User: The target is uroporphyrinogen III synthase HEM4 from Alphaproteobacteria, possibly just one domain of it, and the binder is a nanobody.

Target: MNRKGLSLLMTRPLSAAQRFVDLLPSEMCRELPIIYSPLMEIAPLQGLIDLGGIDAVIFTSGEGVRVASAAQPLRLRAYCVGERTASAACEAGWSAQFVGDTADTLVEALLASRPSGKLLHLHGEYTRGAVAERLSEGGVSCSGQAIYRQALCPLSAEAEAALTAQIPLIVPLFSPRTAAHFDSLCPEKAHLSLIAMSDAVAEAMPRLQSRVRHVSKFPTAEAMAELVCDVAAALLRVETKPPED

Starting binder: QVKLEESGGGSVQTGGSLRLTCAASGRTYMINTMGWFRQAPGKEREFVSGINLIDDRTGYADSVKGRFTISRDNAKNTVDLQMNSLKPEDTAIYYCAASRLPELSRSPEKYEYWGQGTQVTVSS

Predicted starting complex, target first:
């Protein structure tokens, strides 16, 4: 336990938060207590995922892969947006193909290739790119099905207590939606060192705008981890006065 | 990365048949086209046949149409080249190639991954 009472507050879904913490040096993890408070969770929707009559699926996120894989045993050809999505689909037993880095690139590739048969885009409740509509208008039969939602979560009991007690907290924020939710939940007098993955993330927090802010130069987990380490090192070197009432 | 390994080469008399197999391993989800090229001594590497892994469309060089058939097995991550009615002119080192591009190309420079090659010899 460090003498400053400094802690790291992680608001990503638990598995992603743990992966991020694994990027930090072991010495830091020993000295810096970590409070987990996922502000979003992935919840499967109740609808049946029936792949009868479907020749291939489209995944635009790893969440879709995990939900579809858990919900039913069939493994089809899967056209994937992003290398991580394709890798996840392959590991789950799908005949995965990386077709593009974005939904736009995937749609362009499939319209050029013109695969036969019926495609099904398995996605979250909120999806962008109109993938199924654009493919169908271009003559590639495709429908869409929402199979999961991203649900906002309250602060964990531990996080709420730490924020209210004004424990000094480093808070890395990775997405505008999570940042906006944190902004709405955070007590006004919390003792924070906020680290934003991008300007868009920082701008999502209008109530916390006047607080000390650090914005990562690169939108990567590695750049965020380096910045967390730098901020923690600086705060642990400086003697911190107790909060005054 | 992607690794490609050819098998099935060898020697055969004119009119004979051989079946080449290319097995892909590693990050195979990154490839969208696969094909066969060949190189005879003193000549440039030339396109033989290819398959688009997205829609299974195939392509053939004019010199092999009707004699060679390319096919794939999704479950085994393999692509086969069935070579029938072989001629001495088919003698070459045959290379398996793969590309991340979603469209077949006859140009070797469009392929990122290559096997070590397998010798096919057709005697008179």
């Amino acid at each position: 336990m460090n003498r400053k009472g400094l802690s790291l507050l992680m608001t990503r879904p638990l598995s992603a938060a743990q992966r991020f913490v694994d990027l930090l040096p072991s010495e830091m993890c020993r000295e810096l207590p970590i409070i987990y408070s996922p502000l979003m969770e992935i919840a499967p929707l109740q609808g049946l995922i029936d792949l009868g009559g479907i020749d291939a699926v489209i995944f635009t996120s790893g969440e879709g892969v995990r939900v579809a894989s858990a919900a039913q045993p069939l493994r089809l050809r899967a056209y994937c947006v992003g290398e991580r999505t394709a890798s996840a689909a392959c590991e789950a037993g799908w005949s995965a193909q990386f077709v593009g880095d974005t939904a736009d690139t995937l749609v362009e590739a499939l319209l050029a290739s013109r695969p036969s048969g019926k495609l099904l885009h398995l996605h979250g409740e909120y999806t962008r790119g109109a993938v199924a509509e654009r493919l169908s208008e271009g003559g590639v039969s495709c429908s869409g099905q929402a199979i999961y939602r991203q649900a906002l979560c309250p602060l964990s009991a531990e996080a709420e207590a730490a924020l209210t007690a004004q424990i000094p907290l480093i808070v890395p924020l990775f997405s505008p939606r999570t940042a906006a939710h944190f902004d709405s939940l955070c007590p006004e007098k919390a003792h924070l060192s906020l680290i934003a993955m991008s300007d868009a993330v920082a701008e999502a927090m209008p109530r916390l705008q006047s607080r000390v802010r650090h914005v990562s130069k690169f939108p990567t987990a590695e750049a965020m981890a380096e910045l967390v380490c730098d901020v923690a090192a600086a705060l642990l070197r400086v003697e911190t006065k107790p909060p005054e009432d | 990365q992607v690794k490609l390994e050819e098998s099935g080469g060898g020697s055969v008399q004119t009119g004979g048949s051989l079946r080449l197999t290319c097995a892909a391993s590693g990050r195979t989800y990154m490839i969208n086209t696969m094909g066969w090229f060949r190189q005879a001594p003193g000549k440039e590497r030339e396109f033989v046949s290819g398959i688009n892994l997205i829609d299974d469309r195939t392509g053939y060089a004019d010199s092999v149409k009707g004699r060679f058939t390319i096919s794939r097995d999704n479950a085994k991550n393999t692509v086969d080249l069935q070579m029938n009615s072989l001629k001495p002119e088919d003698t070459a080192i045959y290379y398996c190639a793969a590309s991340r591009l979603p469209e077949l190309s006859r140009s070797p420079e469009k392929y990122e991954y290559w096997g070590q090659g397998t010798q096919v010899t057709v005697s008179s």

Where do they meet?

Model: The site spans target helix residues including E83, A86, C90 and S113, strand residues including R77, Y79, Q97 and F98, and loop residues V99 and P115. Numbering is sequential along each chain, with no antibody scheme. All structures and binding changes here are computational predictions, not observations. Each candidate is compared with the baseline, the best binder so far.

User: Binder N32, in CDR1, hydrogen-bonds to target Q97 and the F98 backbone. Is N to D at position 32 likely to gain or lose affinity?

Model: Likely to lose a great deal, and no reliable pose emerges. Aspartate lacks the amide's hydrogen-bond donor, which this strand probably needs.

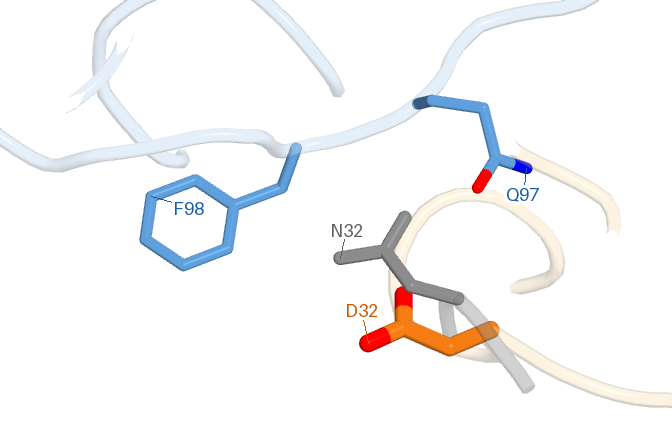
N to D at position 32 beside target Q97 and F98, with old side chains gray, new ones orange and target residues blue. Dashes in these pictures mark polar contacts in a single prediction; a bond that most other predictions lack is treated as absent in the text.

User: Binder Y29 rests against target A86, S87, C90 and A96, and bonds backbone to backbone with F98. How would binding shift with Y to D at position 29?

Model: It would likely weaken sharply, with no dependable pose. A short, charged side chain seems ill suited to this largely nonpolar patch.

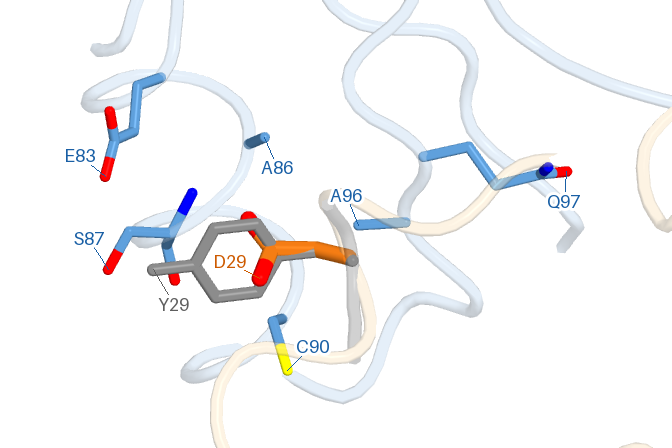
Y to D at position 29, overlaid on the earlier pose, near target A86, S87, C90 and A96.

User: Rate T to I at position 28, L to F at 53 and E to L at 103 together. Only binder L53 reaches the target, grazing R77 and Q97.

Model: Predicted to help, so all three enter the baseline. Binder L103 now meets target A112, and binder R100 meets target F98. I28 makes no lasting contact and F53 still only grazes. Added nonpolar contact may contribute, but no single mutation can take credit.

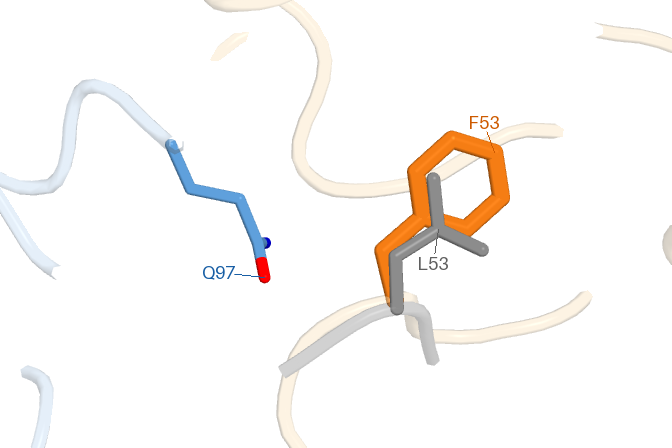
L to F at position 53 beside target Q97.

User: Binder I31 brushes target Q97. Does I to T at position 31 gain or lose affinity?

Model: Likely neither, so the baseline stays. T31 has no lasting contact, and binder R100 leaves target F98, suggesting both contacts are dispensable.

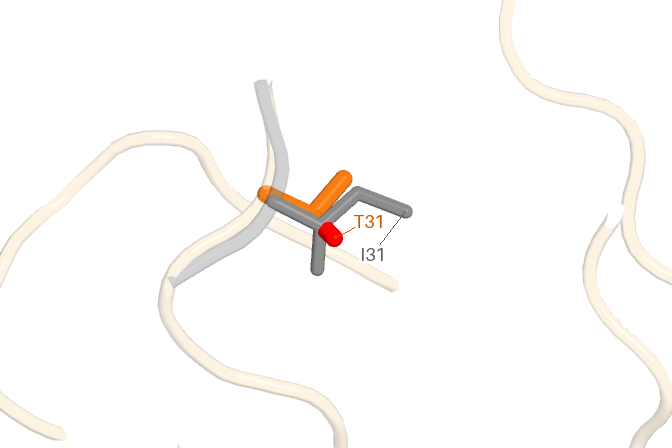
I to T at position 31, with no target residue close enough to draw.

User: Binder R27 lies against target E83 in a salt bridge. What would R to K at position 27 do?

Model: Binding would probably not shift, and arginine stays. Lysine keeps the salt bridge, so either positive side chain appears to serve.

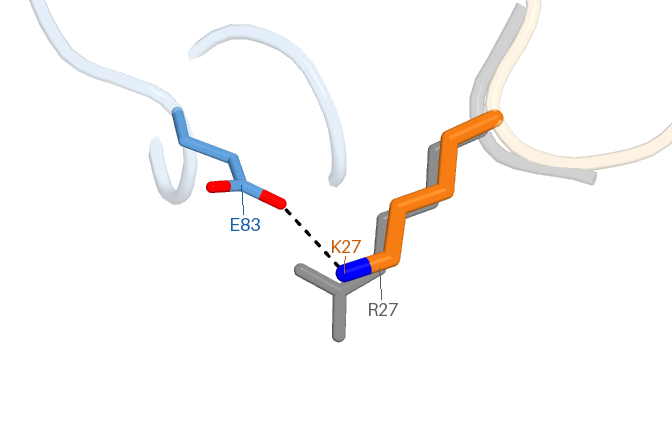
R to K at position 27 beside target E83.

User: Binder N52, in CDR2, just reaches target S113. Does N to A at position 52 help or hurt?

Model: It is predicted to help and joins the baseline. A52 has no stable contact, but binder I54 gains target V99 and L110, and binder D55 gains target S113. Binder P102 loses a backbone hydrogen bond to that serine. The smaller residue may let CDR2 settle closer.

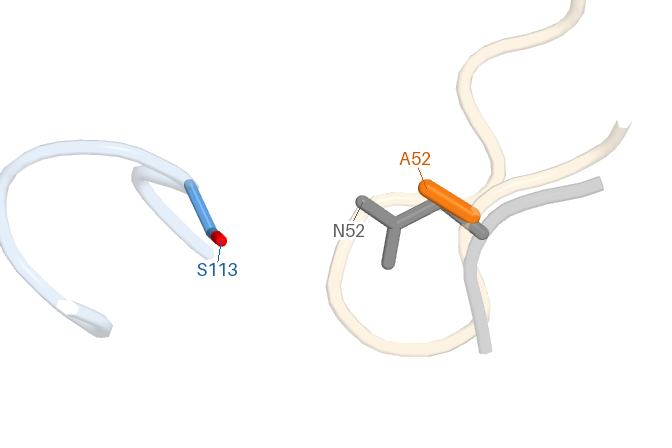
N to A at position 52 near target S113.

User: Assess N to R at position 32, replacing the amide bonded to target Q97 and F98.

Model: A large affinity loss is likely. R32 bonds to the target V99 backbone instead. Binder I54 loses target V99 and P115, and new contacts, including binder D56 with target R77, do not compensate. Arginine is probably too long here.

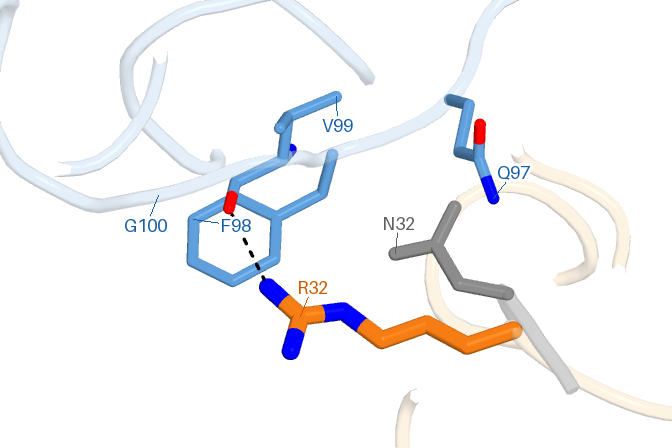
R replacing N at position 32 near target Q97, F98 and V99.

User: Binder F53 now hydrogen-bonds through backbone to target R77. How would binding respond to F back to L at position 53?

Model: It would likely weaken, so phenylalanine stays. Leucine keeps that bond, and the contacts do not explain the difference.

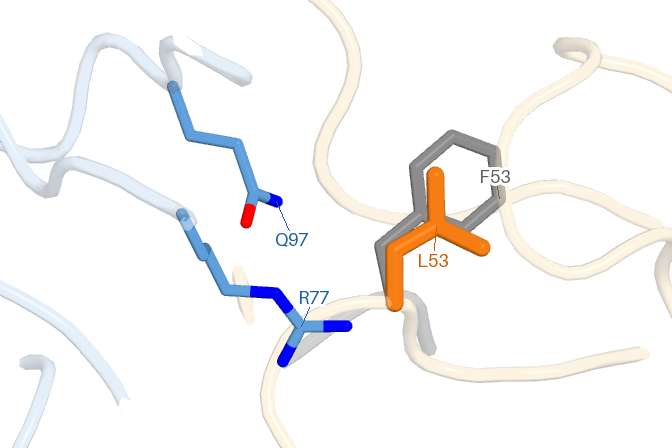
F to L at position 53 near target R77 and Q97.

User: Rate R to E at position 100, where the binder's CDR3 lies against target F98.

Model: Predicted to hurt. E100 holds no contact and binder D55 leaves target S113, although binder D56 and R57 gain polar contacts. Repulsion from nearby target D101 is a possible cause.

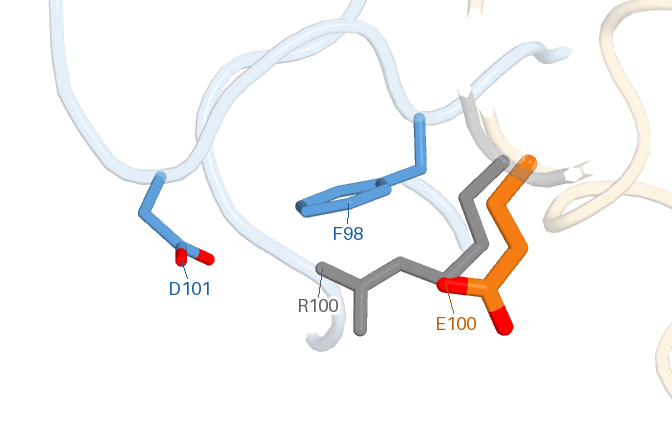
R to E at position 100 near target F98 and D101.

User: Assess F to M at position 53, I to D at 54 and L to R at 103. Binder F53 bonds to target R77, binder I54 nestles among target Y79, V99, L110, S113 and P115, and binder L103 touches target A112 and S113.

Model: Affinity likely drops steeply, and no trustworthy pose remains. Two charges replace nonpolar contacts, a plausible cause, though the mutations cannot be separated.

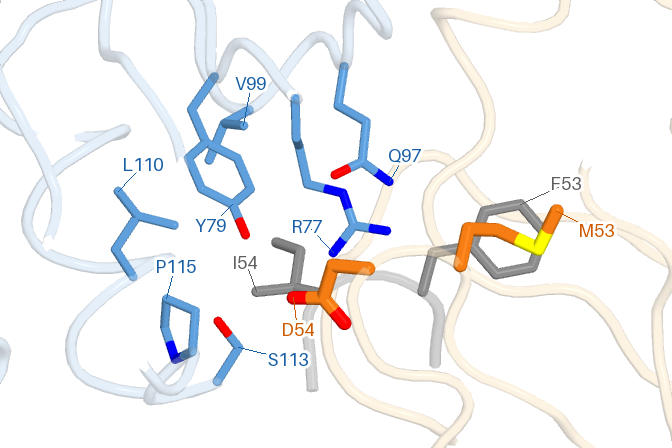
I to D at position 54 and F to M at 53 near target R77, Y79, V99 and L110.

User: How would binding shift with Y to F at position 29, I to Q at 54 and R to Q at 57? The first two occupy the target's A86 and Y79 patches, while binder R57 skims target S113.

Model: It would likely weaken. The binder docks differently: F29 meets target P33, Q54 meets target L14 and Y36, and Q57 holds nothing. Altering both packing residues may unseat it, but individual effects are unclear.

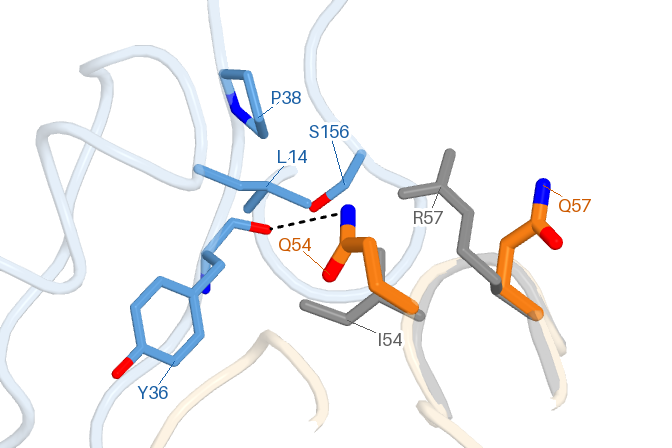
I to Q at position 54 and R to Q at 57 near target L14 and Y36, with the old binder overlaid on the new pose.

User: Rate Y to W at position 29, replacing the ring against target A86, S87, C90 and A96.

Model: Predicted to hurt badly, leaving no convincing pose. With aspartate also faring poorly, the patch seems to need a particular size and shape, which tryptophan may exceed.

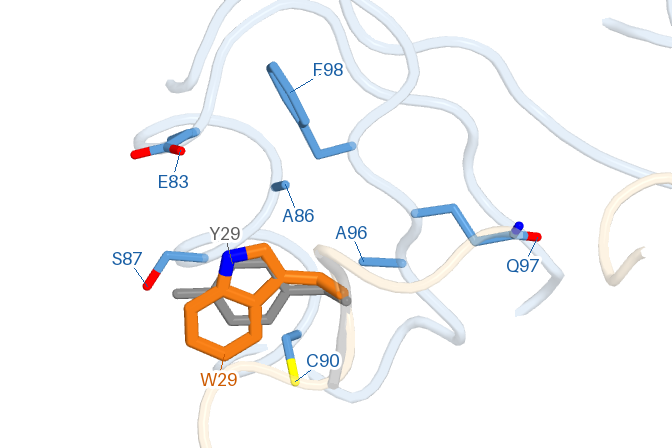
Y to W at position 29 near target A86, S87, C90 and A96.

User: Would N to F at position 32, the partner of target Q97 and F98, gain or lose affinity?

Model: It would likely lose heavily. F32 presses against target Q97 and V99 without hydrogen bonds. Binder Y29 gains target E83, but binder I54 loses target V99 and S113. All three replacements suggest a need for a small, neutral amide.

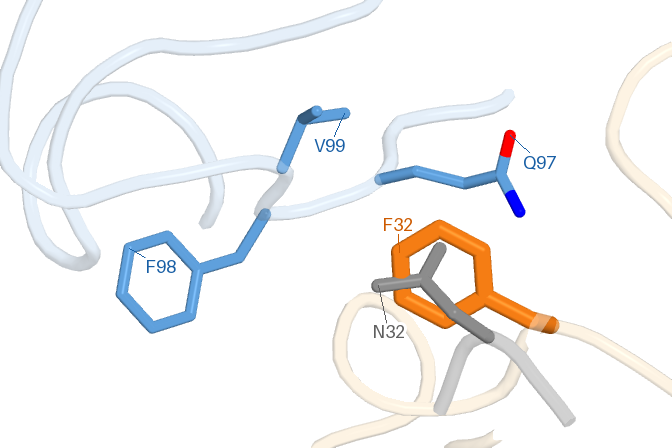
N to F at position 32 near target Q97, F98 and V99.

User: How would binding shift with R to Y at position 100, against target F98?

Model: Probably not at all, so the baseline stands. Tyrosine keeps that contact. Positive charge therefore seems optional, although negative charge is disfavored.

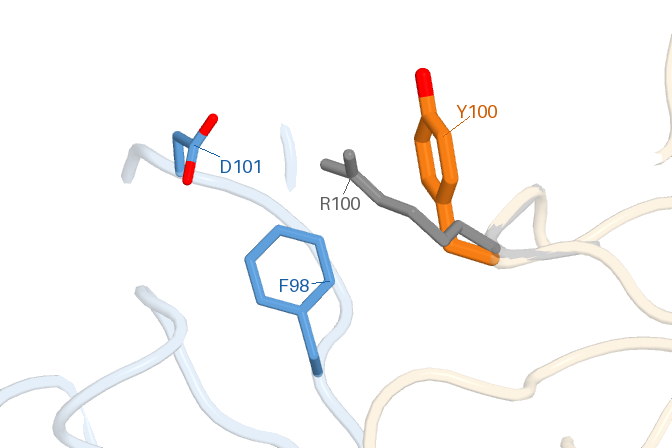
R to Y at position 100 near target F98 and D101.

User: Binder D55 leans on target S113. Rate D to N at position 55.

Model: Predicted to help, and it enters the baseline. N55 keeps the contact and adds a hydrogen bond to the target S113 backbone, while binder R100 leaves target F98. The amide can donate to a carbonyl, which probably explains the gain.

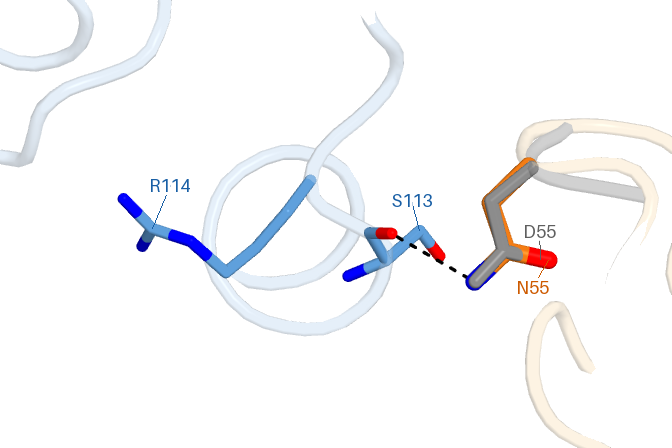
D to N at position 55 near target S113 and R114.

User: Assess Y to D at position 29, I to H at 31 and F to Y at 53. The old residues respectively cover the target's A86 patch, brush its Q97 and bond to its R77.

Model: A large loss is likely, with no credible pose. Aspartate at 29 does this alone in an earlier baseline, so little can be inferred about the other two.

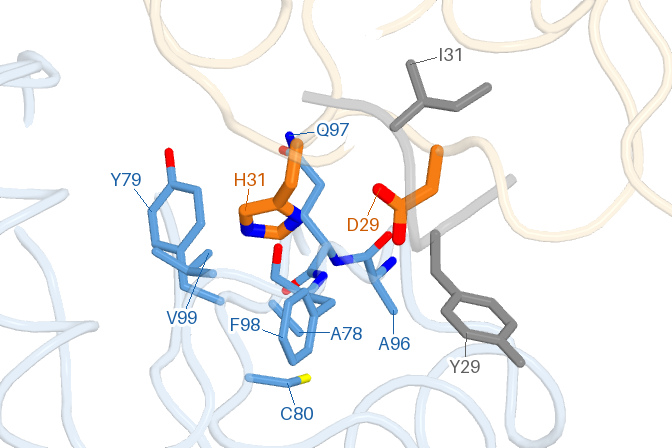
Y to D at position 29 and I to H at 31, overlaid on the earlier pose, near target C80, A96, Q97 and F98.

User: How would binding shift with Y to L at position 29, I to Y at 31 and I to F at 54? The old residues meet the target's A86 patch, Q97 and Y79 patch, respectively.

Model: It would likely weaken greatly. The binder moves: L29 skims target P33, I34 and E158, Y31 holds nothing, and F54 meets target L14 and P38. Binder R27, M30 and N32 lose contacts too. Nonpolar character alone seems insufficient, though no mutation is isolated.

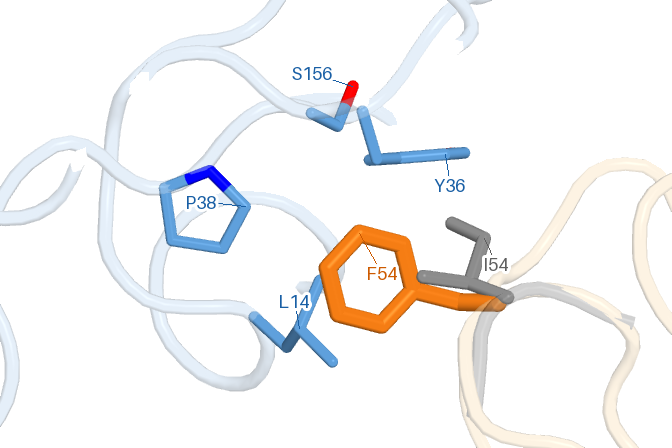
I to F at position 54 near target L14 and P38, with the old binder overlaid on the new pose.

User: Which design comes out best?

Model: The one with I28, A52, F53, N55 and L103. It has a confidently modelled interface and is predicted to bind far better than the start.

Its sequence: QVKLEESGGGSVQTGGSLRLTCAASGRIYMINTMGWFRQAPGKEREFVSGIAFINDRTGYADSVKGRFTISRDNAKNTVDLQMNSLKPEDTAIYYCAASRLPLLSRSPEKYEYWGQGTQVTVSS

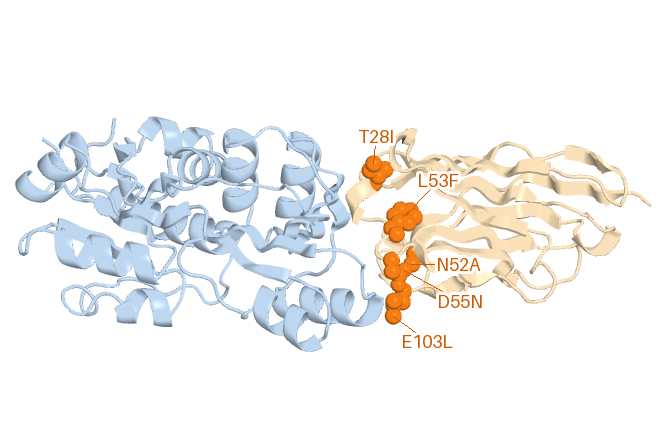
The final complex, with the target pale blue, the binder pale orange and side chains that differ from the start as orange spheres.

User: What does this target want from a binder?

Model: In CDR1, the predictions favor tyrosine at 29 against the target's A86 patch, asparagine at 32 bonding to its Q97 and F98, and arginine or lysine at 27 facing its E83. In CDR2, they favor a small residue at 52, phenylalanine over leucine at 53, and asparagine at 55 for the target S113 backbone. Binder I54 on the target's Y79 patch and binder L103 by target A112 also look worth keeping, though both change only alongside other mutations.

Binder positions 31 and 100 tolerate some change. The predictions argue against aspartate or tryptophan at 29, charge or bulk at 32, glutamate at 100, and replacing 29 and 54 together.